Student: The target is an ATP-binding protein from Streptomyces.

Target sequence: MATPEPCQALTATVAREWSMGYTMVYGSVRLARIHARRHLINWQWPGDVQDAVLIVSELVTNAISHGWKRGHELSLRLAVLEDGSLLIDVSDPGRAFPRFGERIESGEGDERGRGLRVVRELGGEVGWFLRQHCGKTVRVRLASFE

Starting binder: GSYPFSVAARELPAAIEILMRLFDENGVNDVELGILPEPGDVRYTVNVFDESGQPERVRRLIREALRRAQ

The two are predicted to dock like this:
Amino acid sequence: MATPEPCQALTATVAREWSMGYTMVYGSVRLARIHARRHLINWQWPGDVQDAVLIVSELVTNAISHGWKRGHELSLRLAVLEDGSLLIDVSDPGRAFPRFGERIESGEGDERGRGLRVVRELGGEVGWFLRQHCGKTVRVRLASFE
Amino acid sequence: GSYPFSVAARELPAAIEILMRLFDENGVNDVELGILPEPGDVRYTVNVFDESGQPERVRRLIREALRRAQ
Repeated sequence: MATPEPCQALTATVAREWSMGYTMVYGSVRLARIHARRHLINWQWPGDVQDAVLIVSELVTNAISHGWKRGHELSLRLAVLEDGSLLIDVSDPGRAFPRFGERIESGEGDERGRGLRVVRELGGEVGWFLRQHCGKTVRVRLASFE
Repeated sequence: GSYPFSVAARELPAAIEILMRLFDENGVNDVELGILPEPGDVRYTVNVFDESGQPERVRRLIREALRRAQ
């Protein structure tokens, strides 16, 4: 009934997708990167696999750092659209508002926003979804070509 | 239904917090928000997804949240 991608008006159909839950420990970041690289290579995704893996690393780290809740996992989803675009979704139980678009001078406080800045510097279009009484999903969309 | 609105980046955290509280207080349940930066990152588009069939109530609460967040 309700569409899961509400505000991005995506018209392309999902060609491939994969998802997995991870324990919210920093060791899961390495595992998530390994899994993401493997799937993107196996799918022969035409974009920059290294950039996508770096984005996965930043999003998963952010979920662990800011979304941790006792007894909960984070979820990573990769979806390649028929136009070749990649969606990277990381869901966590936290409701903390990500720092998008803030101009933060370098320093200790700036480190919590650096991962999202890196994502955007790599060309990722960032958004997020928040459900009533639930956690959040951070989504990055990467175009497939130059 | 889908109910989009735009809000300045600096008002966004307060607007979301107030709106979700207003929804709870007024019987608008199972709401999802989709949040995207607008070009230039000065403003954000928020889409409220609600299937309760209360469009006038949802729109009224959005306006109230925006007023309070200013």

Every structure and outcome here is a computational prediction, and none comes from an assay.

What does M20F, in the binder's first helix, do?

Tutor: It is predicted to be beneficial. M20 rests against only the target's Q132, whereas F20 also reaches R95, L130 and R131. The broad ring probably covers this patch better than a flexible methionine. Elsewhere, binder I16 gains target F97 and binder I35 gains target L130, while binder F49 leaves target P6. This variant becomes the current lead.

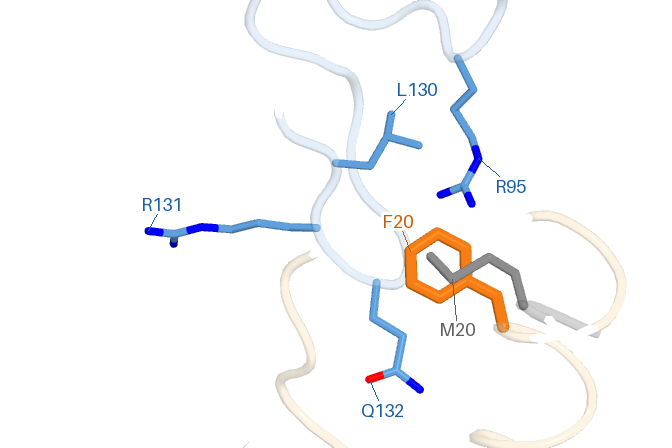
M20F beside target R95, L130, R131 and Q132, with the old side chain gray, the new one orange and target residues blue. Each close-up shows one of several predicted models, with close polar atoms joined by dashes; the text counts only contacts that most of the models share.

Student: And I35M, in the binder's second strand?

Tutor: That is predicted to be strongly deleterious, and the binder can no longer be placed with confidence. I35 pairs its backbone with target W128 and nestles against target F97, W128 and L130. Methionine is hydrophobic too, but it may lack the shape and strand preference needed here.

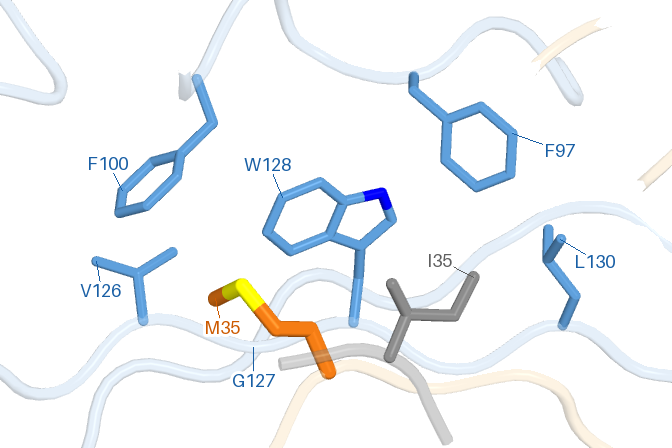
I35M, laid onto the earlier design's pose, with target F97, F100, W128 and L130.

Student: How about F23Q in the first helix, with E32W, L33W and P37I in the second strand?

Tutor: The set is predicted to be highly deleterious, leaving no reliable binding arrangement. In the current lead, F23 grazes target Q132, E32 lies against target F129 and R131, L33 pairs with target L130's backbone, and P37 meets target F100. Adjacent tryptophans might crowd the paired strands, but no mutation can be singled out.

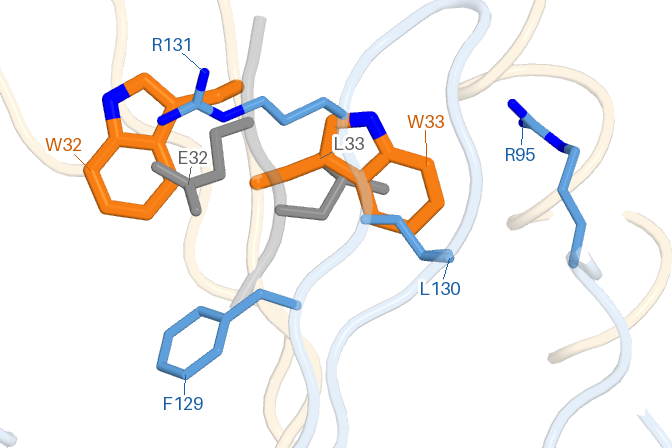
E32W and L33W, laid onto the earlier design's pose, with target R95, F129, L130 and R131.

Student: What happens with I35W plus Y44L, in the third strand?

Tutor: Together they are predicted to be deleterious. W35 keeps the isoleucine's contacts, but L44 gives up the tyrosine's hold on target F100 and W128. The binder moves, and its D41 loses a salt bridge to target R120. The lost aromatic contact could matter, as could the extra bulk at 35.

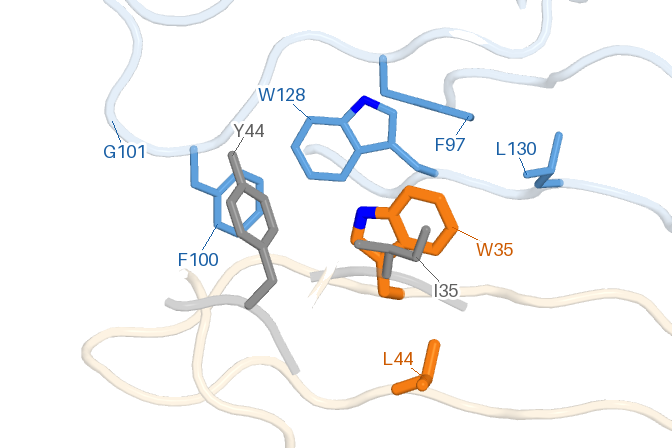
I35W and Y44L with target F97, F100, G101, W128 and L130.

Student: What about L36Q, in the second strand?

Tutor: This one is predicted to be neutral, so the current lead stays. Leucine and glutamine both just brush target V126 and G127, so there is probably little hydrophobic contact to lose.

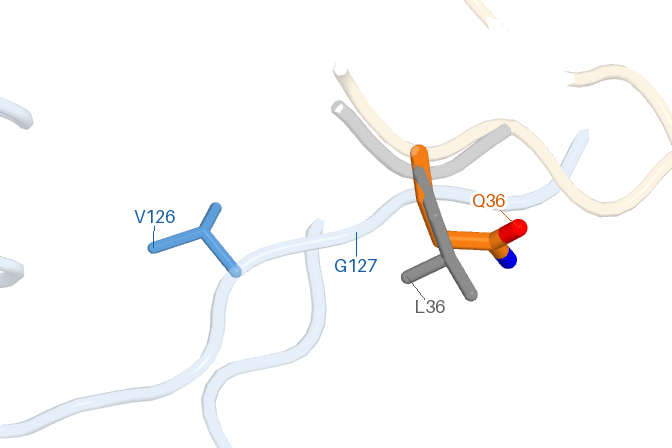
L36Q near target V126 and G127.

Student: And F23L with V31F?

Tutor: The pair is predicted to be severely deleterious, with the binder's position left uncertain. F23 only skims target Q132, but V31, in the second strand, sits against it and hydrogen-bonds to it through the backbone. A ring at 31 might obstruct that pairing, or shrinking 23 might unsettle the binder's fold.

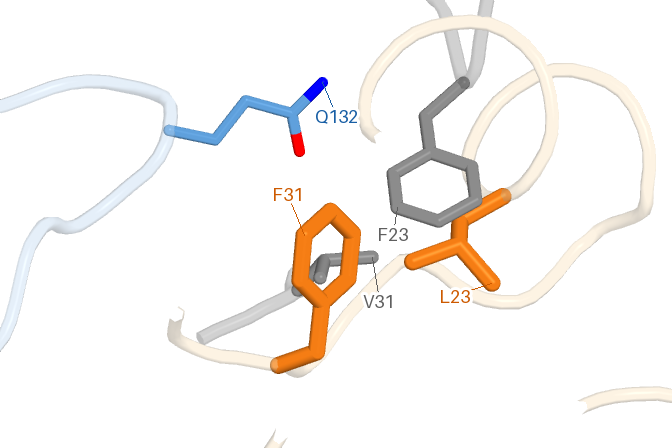
V31F and F23L near target Q132.

Student: How does F20I with E32K fare?

Tutor: It is predicted to be deleterious. I20 makes only glancing contact with target R95, L130 and Q132, which the ring covers well. K32 puts a positive charge near target R131, where glutamate offers a negative one. Poorer packing and repulsion could both contribute.

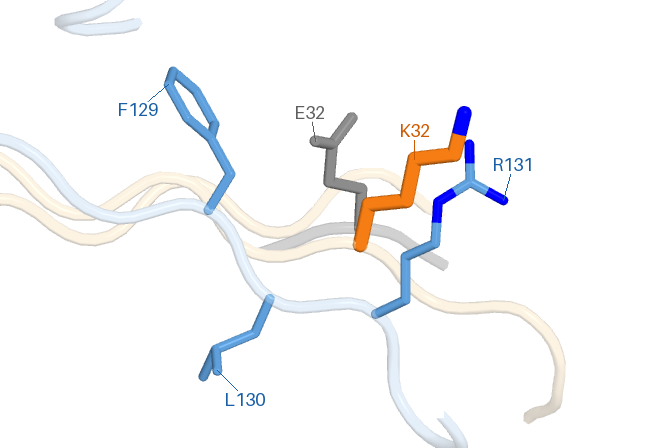
E32K with target F129, L130 and R131.

Student: What does V28F do, in the loop after the first helix?

Tutor: The mutation is predicted to be beneficial and joins the current lead. Either residue hydrogen-bonds to target Q132 through its backbone, and the ring adds no target contact, so the contacts don't explain the gain.

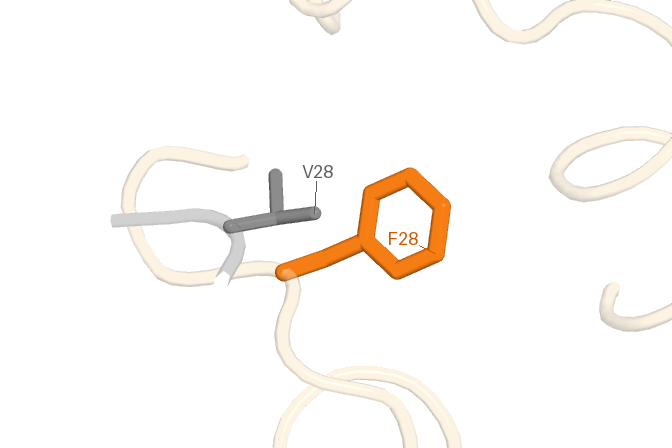
V28F, with no target residue close enough to be drawn.

Student: And L33V with L36I, both in the second strand?

Tutor: These are predicted to be beneficial, and both are carried forward. V33 keeps the backbone pairing with target L130 but loses the side-chain contact. I36 lies against target A2 and P4, whereas leucine only brushes target Q8, V126 and G127.

As the binder repositions, its E32 meets target P6 and hydrogen-bonds to target C7's backbone, and its N47 reaches target T3, though its I35 leaves target L130. Both new residues are beta-branched, which may steady the strand, but their effects can't be separated.

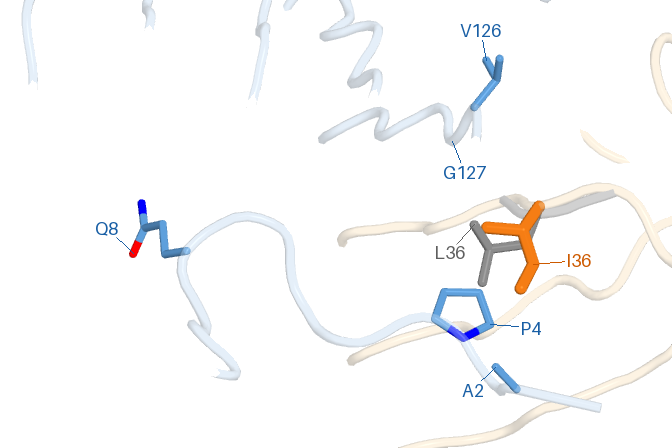
L36I with target A2, P4, Q8, V126 and G127.

Student: What comes of R10E, N29D, D30L and I35R together?

Tutor: They are predicted to be strongly deleterious, and no dependable complex emerges. In the current lead, helix residue R10 has no lasting target contact, and loop residue N29 grazes target Q132 and H133. More suspect are D30L, which removes the charge for a salt bridge to target R131, and I35R, which brings a charge to the site against target F97 and W128. Neither is isolated here.

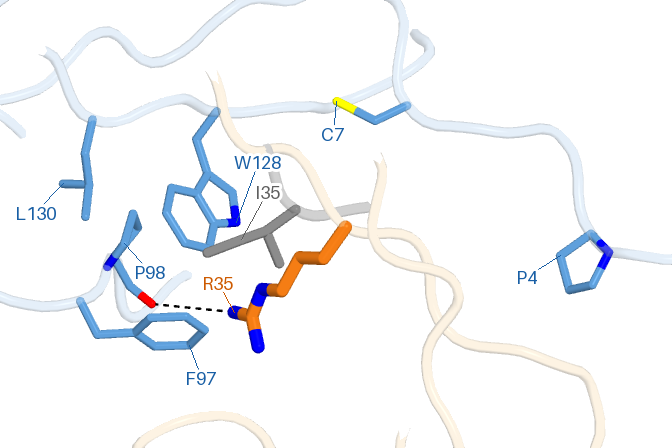
I35R with target P4, C7, F97, P98, W128 and L130.

Student: What about P37F, in the second strand?

Tutor: It is predicted to be highly deleterious. Proline only skims target R120, V126 and W128. Phenylalanine contacts target P98, L116, V126, G127 and W128, and pairs with V126's backbone. However, binder E32 loses target P6 and C7, and binder I36 loses target A2. Those losses may outweigh the gains, so a richer local interface need not mean a better design.

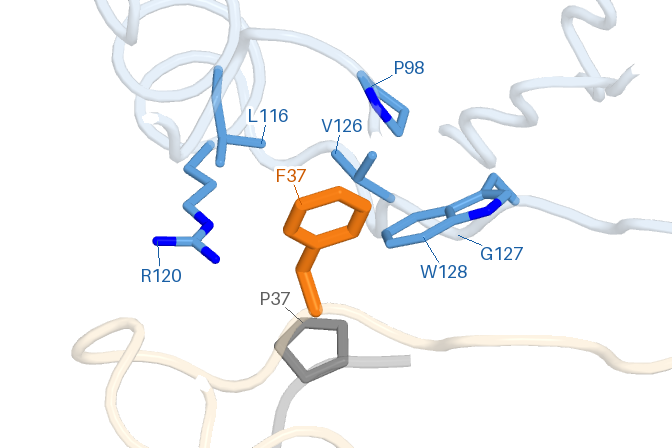
P37F with target P98, L116, R120, V126, G127 and W128.

Student: And its neighbor, with E38R?

Tutor: That charge reversal is predicted to be severely deleterious. Neither residue holds a target contact, so the effect is probably indirect. The binder settles differently, with its Y44 hydrogen-bonding to target G101's backbone, while its E32 and I36 again lose target P6, C7 and A2.

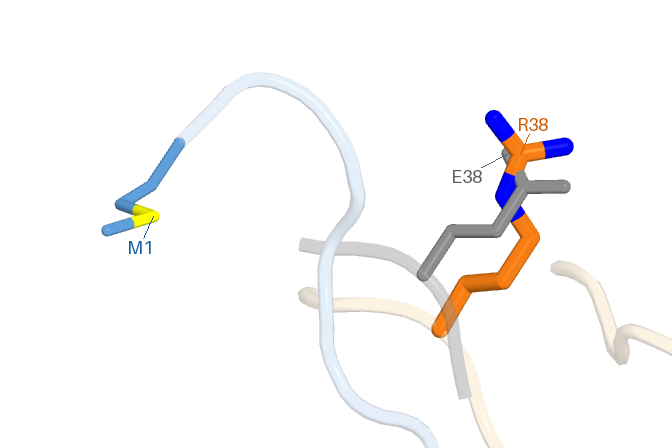
E38R with target M1.

Student: What does I35V do?

Tutor: It is predicted to be strongly deleterious. Valine keeps the backbone pairing and side-chain contact with target W128 but no longer reaches target F97, and binder L12 moves against W128. Since valine is also beta-branched, branching alone seems insufficient, and isoleucine's particular size and shape appear to matter.

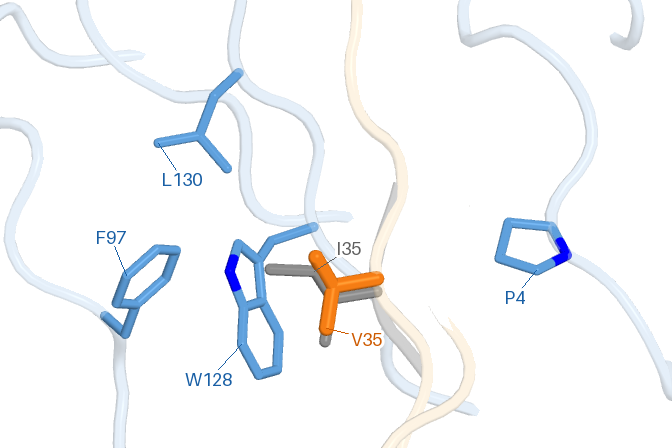
I35V with target P4, F97, W128 and L130.

Student: How about L12I and R21D in the first helix, combined with N29R and P37F?

Tutor: The combination is predicted to be beneficial and becomes the current lead. I12 gives up leucine's contact with target F97, position 21 stays out of contact, and R29 brushes target Q132 and H133 as asparagine does. F37 now rests against target F100 and V126 and pairs with V126's backbone, using an amide hydrogen that proline lacks.

The binder shifts, so its F20 backbone hydrogen-bonds to target Q132, its E32 meets target F129, and its F49 meets target R131. Binder D24, E32 and I36 lose their links to target Q132, C7 and A2, respectively. Since P37F alone is predicted to be highly deleterious, its value apparently depends on the accompanying mutations.

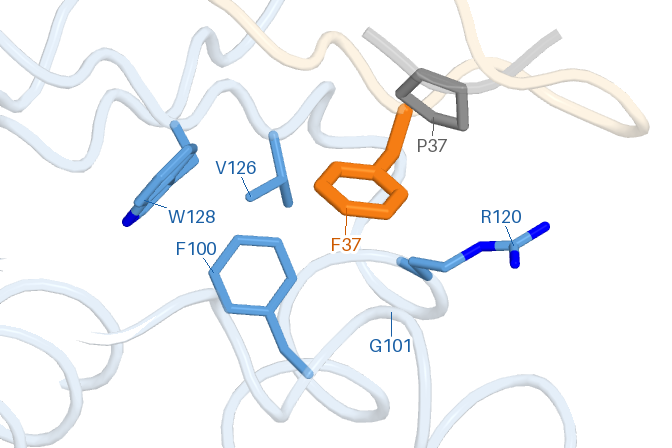
P37F with target F100, G101, R120, V126 and W128.

Student: And R29K, in the loop?

Tutor: This swap is predicted to be severely deleterious. Both side chains are positive, and both only graze target Q132 and H133. Binder F20 loses its backbone hydrogen bond to Q132, but the contacts hardly account for so large a change.

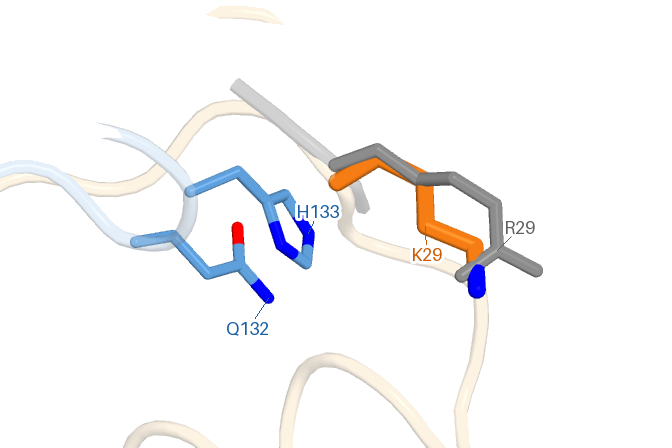
R29K near target Q132 and H133.

Student: What about D24Y, G34V, F37Y and N47R together?

Tutor: They are predicted to be strongly deleterious, with no trustworthy placement of the binder. In the current lead, D24 skims target Q132 and H133, G34 skims target W128 and F129, F37 lies against target F100 and V126, and N47 meets target P6. Every replacement is larger, so crowding is plausible, perhaps where valine replaces glycine in the paired strand, but the cause is unresolved.

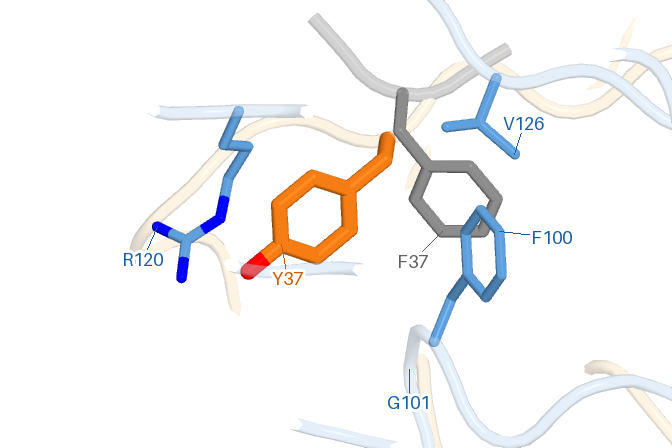
F37Y with target F100, G101, R120 and V126.

Student: And S2H, in the first strand?

Tutor: It is predicted to be highly deleterious. Serine sits against target Q8, while histidine finds no lasting partner. The binder moves, and its F37 picks up target W128. The smaller residue may fit better beside the target's N-terminal loop.

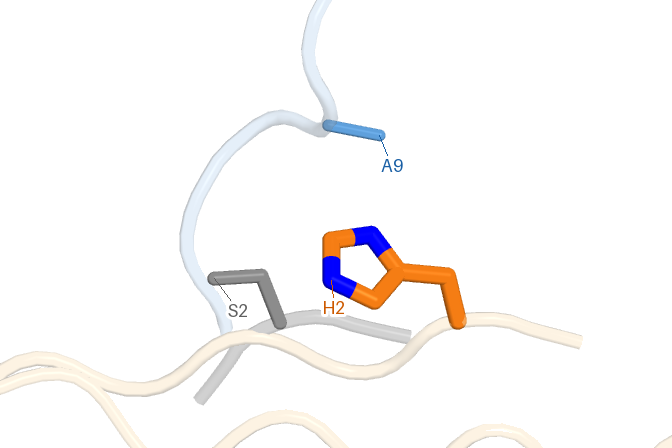
S2H near target A9, with the old binder laid onto the new pose.

Student: Which design is best overall?

Tutor: The current lead, carrying L12I, M20F, R21D, V28F, N29R, L33V, L36I and P37F. It is predicted to be far better than the starting binder, and its interface is modelled with confidence.

Final binder: GSYPFSVAAREIPAAIEILFDLFDENGFRDVEVGIIFEPGDVRYTVNVFDESGQPERVRRLIREALRRAQ

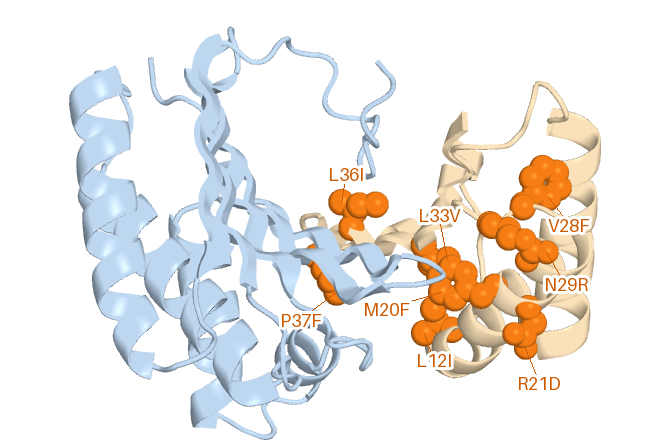
The whole final complex, with the target pale blue, the binder pale orange and side chains that differ from the start as orange spheres.

Student: So what does this target want from a binder?

Tutor: The predictions favor a strand that pairs along the target's own, with binder V31, V33, I35 and F37 bonding to the backbones of target Q132, L130, W128 and V126. Binder F20, F28 and D30 add backbone hydrogen bonds to Q132.

Around that strand, they favor well-fitted hydrophobic side chains: phenylalanine at 20 over target L130, R131 and Q132, isoleucine at 35 against target W128, and binder P13 and I16 against target F97. Phenylalanine at 37 suits target F100, but only alongside other mutations. Acidic residues at binder 30 and 32 complement target R131. Binder S2, F28, R29 and E38 are also preferred, for less clear reasons.

They argue against replacing I35, even conservatively, and, more tentatively, against positive charge near target R131 or added bulk at binder positions 31 to 34.